# Mutating a minibinder against a bacterial DUF427 protein

The binder covers a surface of strands and loops on a bacterial DUF427 domain-containing protein, where aromatic side chains lie beside polar and nonpolar ones. All structures and effects on binding described here come from prediction, not measurement.

Target: MYVRKIIVKSSDGTILAQGNIGKGVVHVEGNYYFDKSLVNFDLIKMMGNGQQYTCPIKRGTCDYYNLVNSNGETVTEEIGWVYEKVNNEMFKLVEHKMAFYSYGRGLDILTEE

Starting binder, a helical design of 74 residues: HITPKETIKIIPNFLYKNTQPGAKVNKKEAIKTLKKLIKQADKDIKEMGGSDPVIKKQLEILNENLKIFLEHLQ

The two are predicted to dock like this:
Amino acid sequence: MYVRKIIVKSSDGTILAQGNIGKGVVHVEGNYYFDKSLVNFDLIKMMGNGQQYTCPIKRGTCDYYNLVNSNGETVTEEIGWVYEKVNNEMFKLVEHKMAFYSYGRGLDILTEE
Amino acid sequence: HITPKETIKIIPNFLYKNTQPGAKVNKKEAIKTLKKLIKQADKDIKEMGGSDPVIKKQLEILNENLKIFLEHLQ
């Protein structure tokens, strides 16, 4: 297993999440999922409208998250998601982890070996 | 025609595209593609017999996920 570092940055270069695959980061269905301890939740807040998505394959429902500034004001809506419950054991490894959209939200996701 | 190893690559790419958060799903086209992929996977599984049990098991798992998604859309 290669140790690969994954870094998620906002458009202004601020690190929103980072970690190593196999050490709190998993790569599933083309998305990197980060343990919550690796995520900067000072700048990330759950979307307040209760919007969710239910995946029929994972048998799980995710909540959406926005990027906020230091004043708590929304900068970018729907930058990522968290599945808090996953009933398909094949996908249990993503439970409680945050994933980020790789494009269309002004984020840079960088990989370093 | 495509091989079981190729089928194993195609199915996850289709499922990623259509079941991740934010996906825009064309229901009619997705159902059409799901039926084609299920038919192909059924054929591959039958024709393999016992020749490659790891590949066969992977196909069976993927085929079940296709059926779950098809049932979800119908």

Target residues are always identified as such; all others are the binder's. Each step mutates the running best, initially the starting binder, and is compared with it.

## Glutamate in place of Gln20, glycine in place of Pro21

In the loop after helix 1, Gln20 hydrogen-bonds to target Asn31, and Pro21 rests against target Tyr53, Cys62, Tyr64 and Trp81. The variant's predicted engagement fades sharply, with no reliable pose. Glycine probably leaves this aromatic pocket empty, while glutamate loses the amide's hydrogen-bond donor.

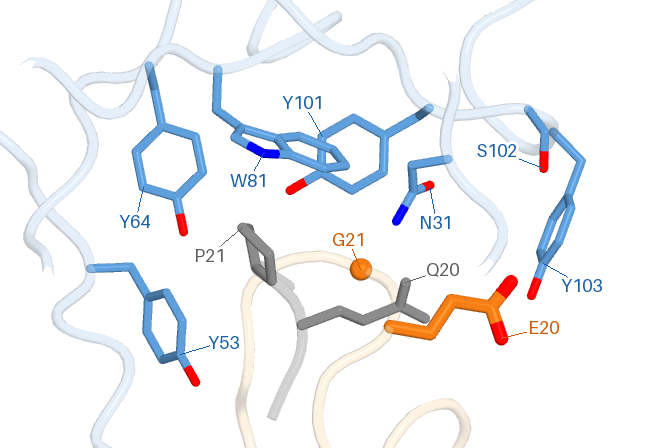
Glu20 and Gly21, overlaid on the earlier pose near target Asn31, Tyr53 and Trp81, with old side chains gray, new ones orange and target residues blue. These views use one predicted model apiece and draw its polar contacts as dashes; the text follows the consensus of the predictions, so the two can differ.

## Arginine in place of Thr19 and Gln20, phenylalanine in place of Pro21

Thr19, ending helix 1, touches target Ile57 and makes a backbone hydrogen bond with target Tyr53, just ahead of the loop's contacts. The modelled binder now binds far less readily and cannot be placed confidently. Three larger side chains may overcrowd the site.

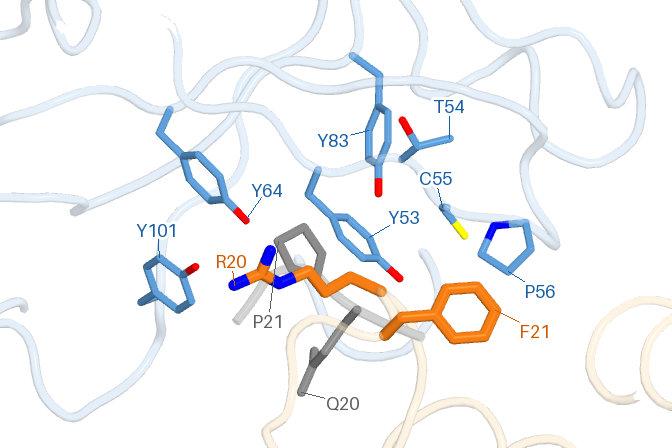
Arg20 and Phe21 overlaid on the earlier pose near target Tyr53, Tyr64 and Tyr101.

## Alanine in place of Phe69, asparagine in place of His72

Both helix 3 rings lie against target Pro56. Computationally, the variant binds far worse than the running best, without a settled pose. The smaller side chains probably leave this nonpolar patch poorly covered.

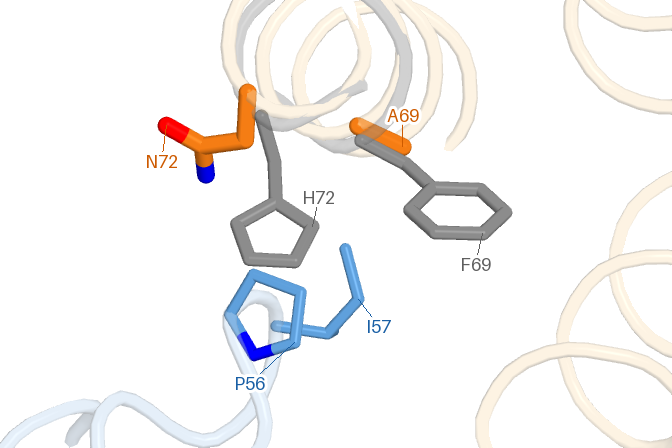
Ala69 and Asn72 overlaid on the earlier pose beside target Pro56 and Ile57.

## Phenylalanine in place of Tyr16, aspartate in place of Glu47, tyrosine in place of Phe69

Tyr16 in helix 1 touches target Glu29, Phe69 touches target Pro56, and Glu47 in helix 2 has no steady partner. Under these mutations, the predicted interface becomes much weaker. No dependable pose emerges to explain why such conservative changes cost so much.

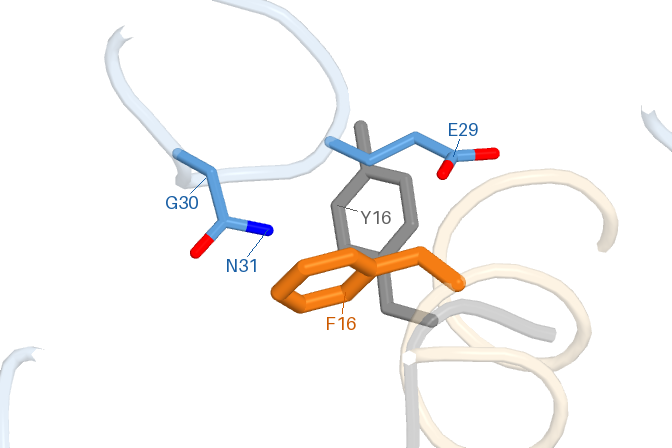
Phe16 near target Glu29, Gly30 and Asn31.

## Serine in place of Lys9, aspartate in place of Pro12, glutamate in place of Tyr16

Of these helix 1 residues, only Tyr16 steadily touches the target, at Glu29. With these mutations, the binder is expected to bind more avidly, and it becomes the running best.

The pose shifts. Asp12 and Glu16 meet target Gly30, and Glu16 hydrogen-bonds to target Ser102 and, backbone to backbone, to target Glu29. Leu15 and Thr19 now touch target Glu29, Thr19 leaving its former partners, and Gln20 reaches target Trp81. A flexible polar side chain seems to suit this loop, though no mutation is isolated.

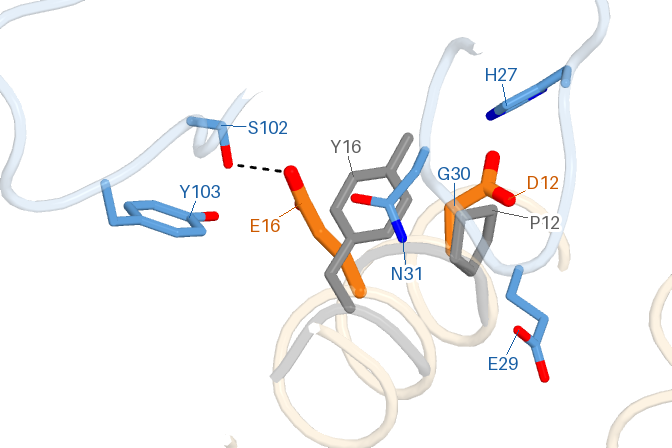
Asp12 and Glu16 near target Glu29, Gly30 and Ser102, with the old binder overlaid on the new pose.

## Isoleucine in place of Lys5, valine in place of Leu15, threonine in place of Ile55

In helix 1, Lys5 lacks a steady partner and Leu15 touches target Glu29; Ile55 in helix 3 touches target Tyr2. Predicted engagement fades. The binder shifts, Val15 meets target Ile57, and Thr55 loses contact. Thr19 regains its original partners, but Glu16 loses its hydrogen bonds to target Glu29 and Ser102, which may explain the decline.

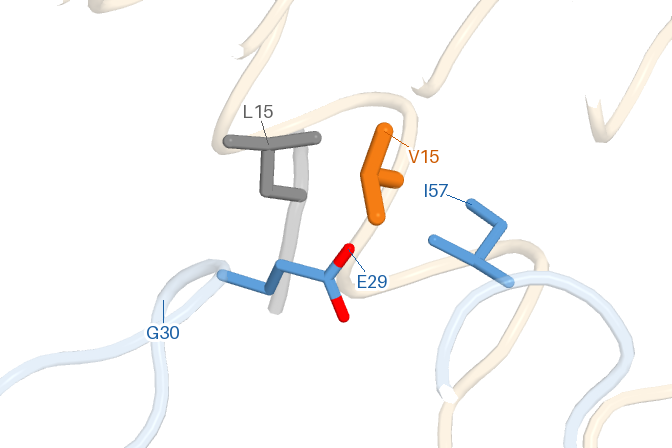
Val15 with target Glu29, Gly30 and Ile57.

## Glutamate in place of Lys5, lysine in place of Glu64, tyrosine in place of Phe69

Lys5 has no steady contact, while in helix 3 Glu64 touches target Met90 and Phe69 touches target Ile57. The modelled binder binds about as before, and the running best stands. Lys64 and Tyr69 keep those contacts, and Glu5 grazes target Met1. Both helix 3 replacements retain carbon surface, which may suffice.

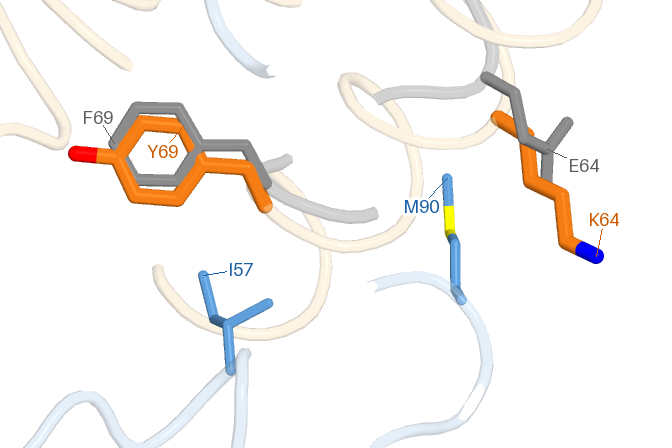
Lys64 and Tyr69 with target Met90 and Ile57.

## Tyrosine in place of Thr19, histidine in place of Val54

Thr19 lies against target Glu29; Val54 in helix 3 has no steady partner. In the computation, the variant binds far worse and finds no clear pose. Position 19 may lack room for a ring, although His54 could also contribute.

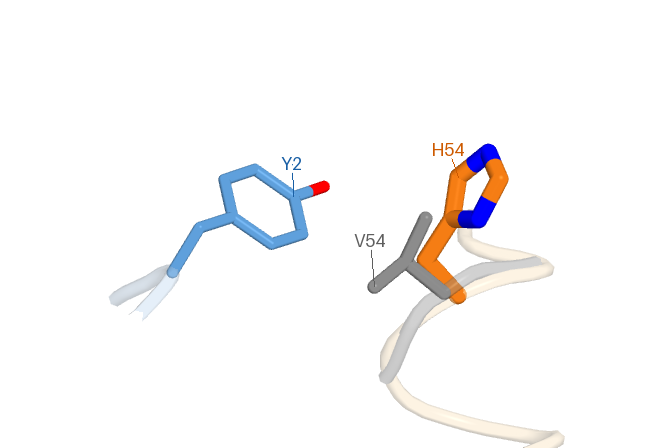
His54 overlaid on the earlier pose near target Tyr2.

## Lysine in place of Asp12, tryptophan in place of Pro21, leucine in place of Phe69

Asp12 touches target Gly30, and Phe69 target Ile57. Pro21 fills the aromatic pocket, its backbone hydrogen-bonded to target Tyr101. The predicted interface becomes much weaker, and the pose uncertain. Tryptophan is plausibly too large for the pocket, though it is not tested alone.

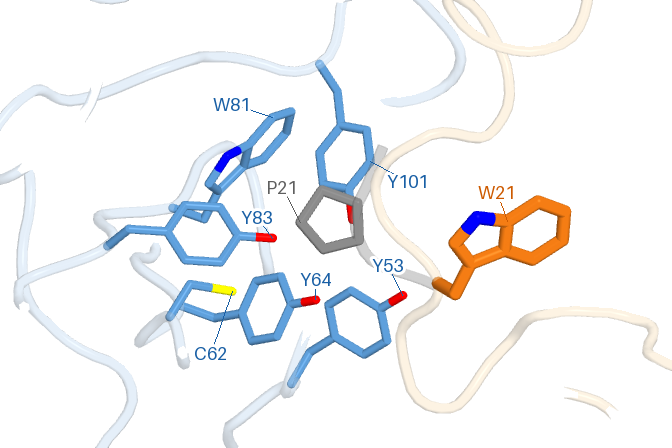
Trp21 among target Tyr53, Tyr64, Trp81 and Tyr101.

## Proline in place of Glu16, arginine in place of Pro21

Glu16 bonds to target Glu29 and Ser102, and Pro21 occupies the pocket. The binder is expected to bind far less avidly, with no trustworthy placement. Proline may distort helix 1, and arginine would push a charge into a largely nonpolar site.

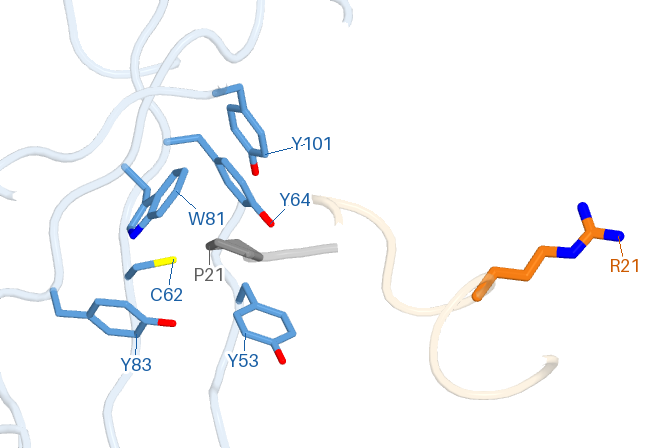
Arg21 overlaid on the earlier pose among target Tyr53, Tyr64 and Trp81.

## Tyrosine in place of Glu16 and Phe69

Glu16 engages target Glu29, Gly30 and Ser102, while Phe69 rests on target Ile57. Predicted engagement drops steeply. Tyr16 still touches target Gly30 but loses the hydrogen bonds, Tyr69 moves to target Pro56, and Asp12, Thr19 and Ile68 each lose contact with a partner. Since Tyr69 is tolerated alongside Glu5 and Lys64, Tyr16 is the likelier cause.

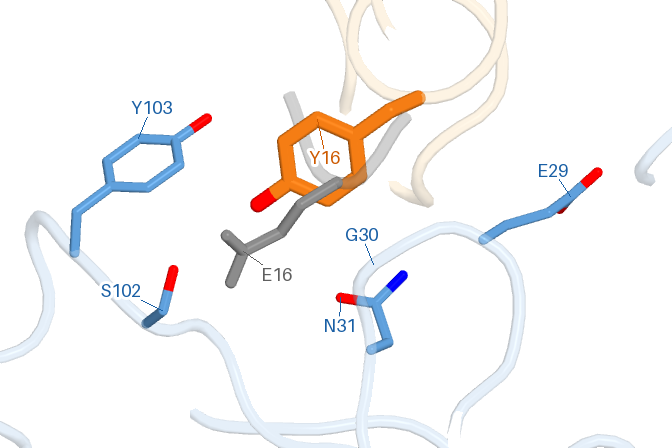
Tyr16 beside target Glu29, Gly30 and Ser102.

## Glutamine in place of Glu16, histidine in place of Asn65

Glu16 holds its hydrogen bonds, while Asn65 in helix 3 only brushes target Glu29, Met90 and Phe91. The modelled binder now binds more readily and becomes the running best. Gln16 keeps glutamate's contacts and adds a hydrogen bond to the backbone of target Gly30, while His65 settles against target Met90 and Phe91. Either the amide donor or the ring's broader surface could account for the gain.

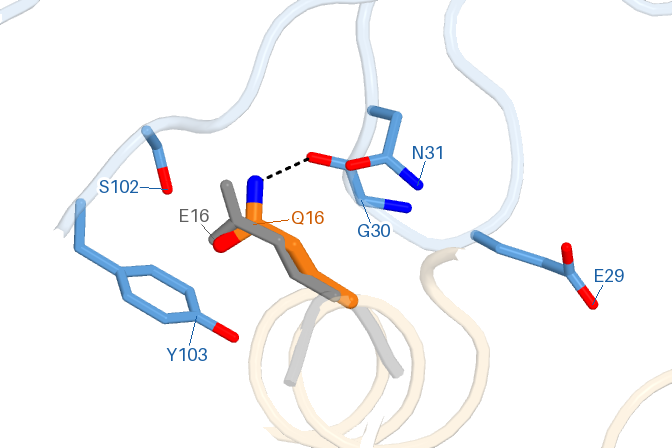
Gln16 beside target Glu29, Gly30 and Ser102.

## Methionine in place of Gln20, alanine in place of Pro21 and His72

Gln20 hydrogen-bonds to target Asn31 and Tyr103, Pro21 fills the pocket, and His72 covers target Pro56 and Ile57. Computationally, the variant falls far behind the running best. Met20 lies against target Trp81, Tyr101 and Tyr103 but forms neither bond. Ala21 loses target Cys62, Ala72 loses target Pro56, and His65 leaves target Phe91. These losses probably add up.

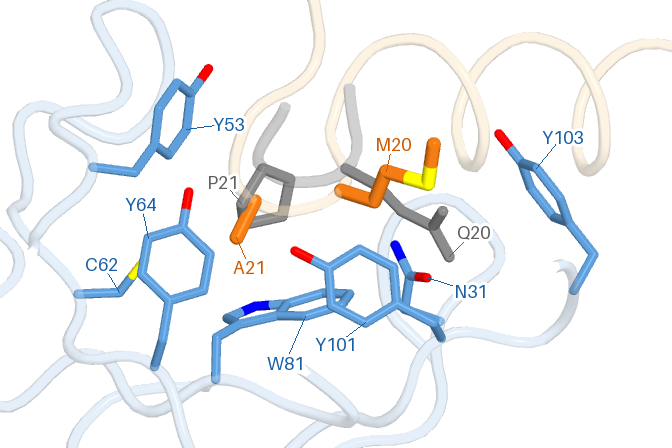
Met20 and Ala21 near target Asn31, Cys62, Trp81 and Tyr103.

## Lysine in place of Leu15, arginine in place of His65

Leu15 touches target Glu29, and His65 target Met90 and Phe91. Under these mutations, the predicted interface becomes much weaker, with no reliable pose. Despite the nearby acid, long cationic side chains may pack less well than those they replace.

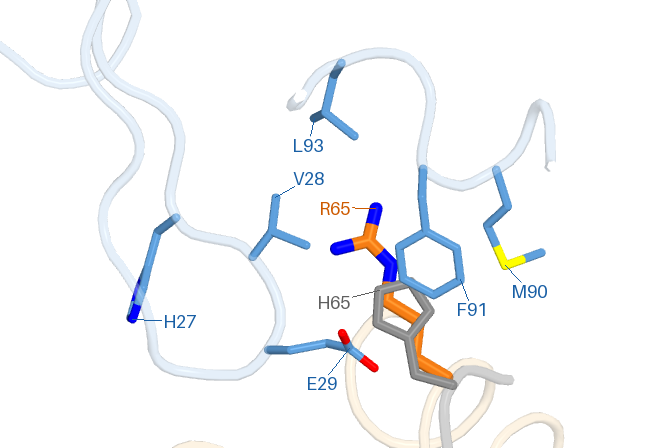
Arg65 near target Glu29, Met90 and Phe91.

## Isoleucine in place of Leu15, arginine in place of Gln20, histidine in place of Phe69

Leu15 touches target Glu29, Gln20 bonds to target Asn31 and Tyr103, and Phe69 touches target Ile57. The binder is expected to bind far less avidly, and its placement is unresolved. Arginine may not fit glutamine's space among the target's rings, but the other mutations remain suspects.

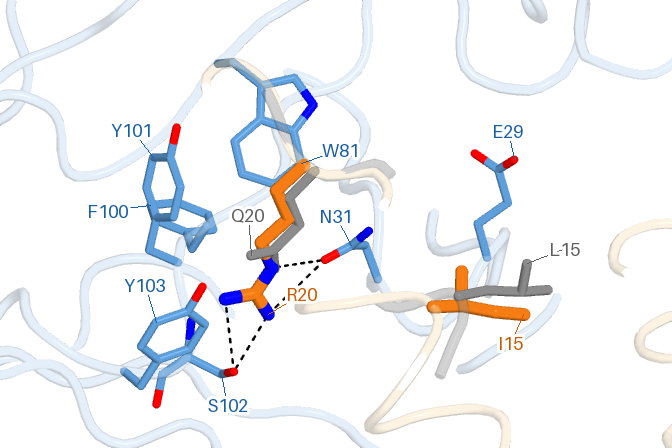
Ile15 and Arg20 near target Glu29, Asn31, Trp81 and Tyr103.

## Valine in place of Glu64

Glu64 now only grazes target Met90. Predicted engagement intensifies, and the variant becomes the running best. Val64 packs against that methionine, plausibly a better match for a nonpolar side chain than for a carboxylate. Elsewhere, Lys5 and Ile55 gain contact with target Tyr2, and Asp52 hydrogen-bonds to it.

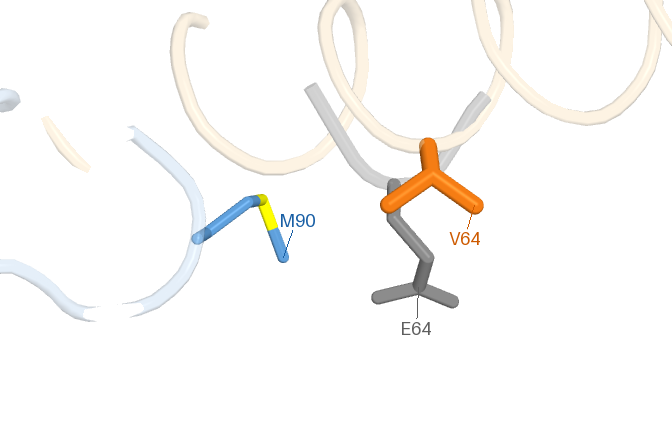
Val64 beside target Met90.

## Arginine in place of Lys5, proline in place of Ser9, phenylalanine in place of Gln16

Lys5 touches target Tyr2, Ser9 brushes target Met1, and Gln16 bonds to target Glu29, Gly30 and Ser102. The modelled binder binds far less readily, without a settled pose. Phenylalanine cannot supply the side-chain hydrogen bonds, and proline may disturb the helix.

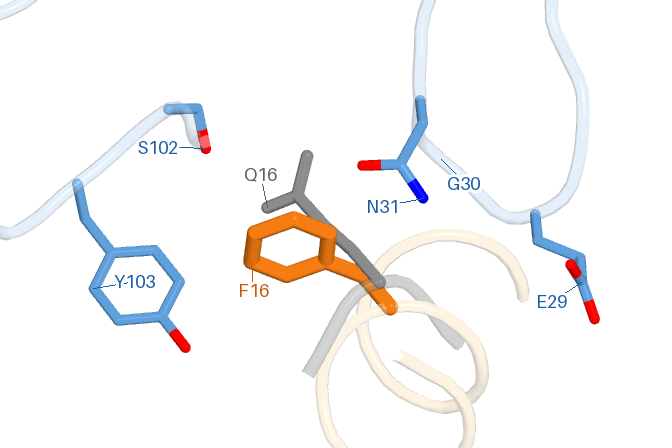
Phe16 near target Glu29, Gly30 and Ser102.

## Lysine in place of Asn13, glutamate in place of Gln16, leucine in place of Asn18

Gln16 bonds to target Glu29, Gly30 and Ser102; neither helix 1 asparagine steadily touches the target. Computationally, the variant binds more favorably and becomes the running best.

Glu16 gives up only the hydrogen bond to target Gly30. Thr19 gains one to target Asn31, and His65 one to target Glu29, while Lys5 and Ile55 leave target Tyr2. Lys13 and Leu18 make no steady target contact, so they may act indirectly, both favoring helices more than asparagine does.

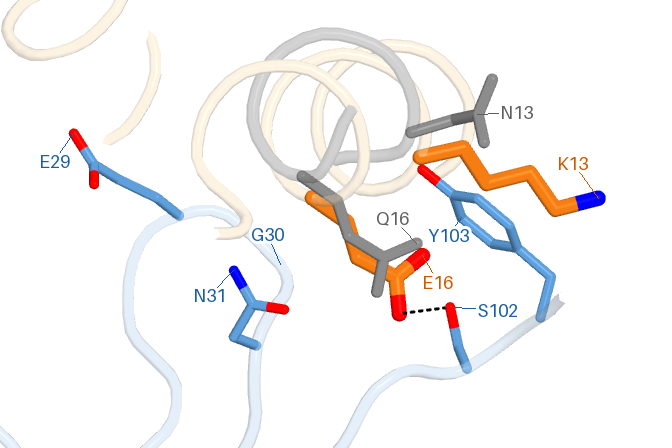
Lys13 and Glu16 with target Glu29, Gly30 and Ser102.

## Methionine in place of Asp12, phenylalanine in place of Thr19, alanine in place of Pro21

Asp12 touches target Gly30, Thr19 meets target Glu29 and Asn31, and Pro21 fills the pocket. The predicted interface becomes much weaker, with no dependable pose. An earlier Ala21 variant retains a pose, so crowding by Phe19 or the loss of Asp12 may add to the damage.

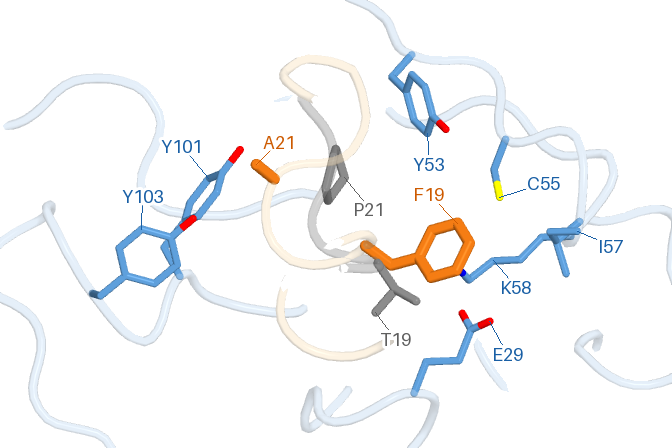
Phe19 and Ala21 near target Glu29, Tyr53 and Tyr101.

## What the target wants from a binder

The overall best design carries Ser9, Asp12, Lys13, Glu16, Leu18, Val64 and His65. It has a confidently modelled interface and is predicted to bind far better than the start.

Final binder: HITPKETISIIDKFLEKLTQPGAKVNKKEAIKTLKKLIKQADKDIKEMGGSDPVIKKQLEILNVHLKIFLEHLQ

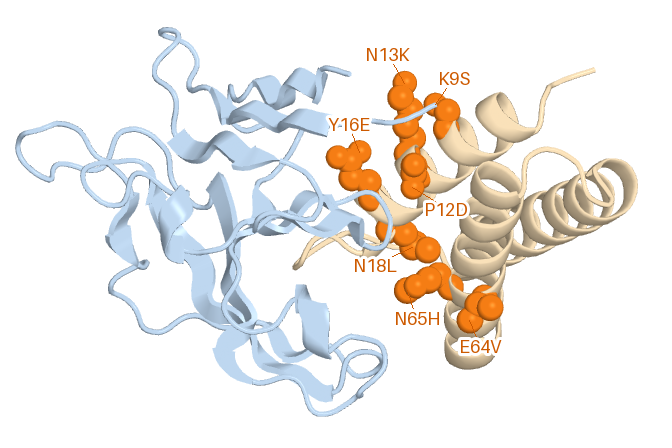
The final complex, with the target pale blue, the binder pale orange and side chains that differ from the start as orange spheres.

The predictions favor an interface centered on the end of helix 1 and the following loop. Pro21 fills the pocket of target Tyr53, Cys62, Tyr64 and Trp81, while Gln20 and the small, polar Thr19 hydrogen-bond to target Asn31. Position 16 suits glutamate or glutamine, which reach target Ser102, with Asp12 and Leu15 lying against target Gly30 and Glu29.

On helix 3, they favor rings at positions 69 and 72 over target Pro56 and Ile57, and histidine at 65 between target Glu29, Met90 and Phe91. Ile68 covers target Met90. Valine at 64 is the only gain shown by a single mutation, although its own contact with that methionine does not persist in the final model.

The predictions disfavor aromatic side chains at 16, bulky ones at 19, new prolines within helix 1, and replacement of Gln20 or Pro21. These warnings come from combined mutations, so the cost of each alone remains uncertain.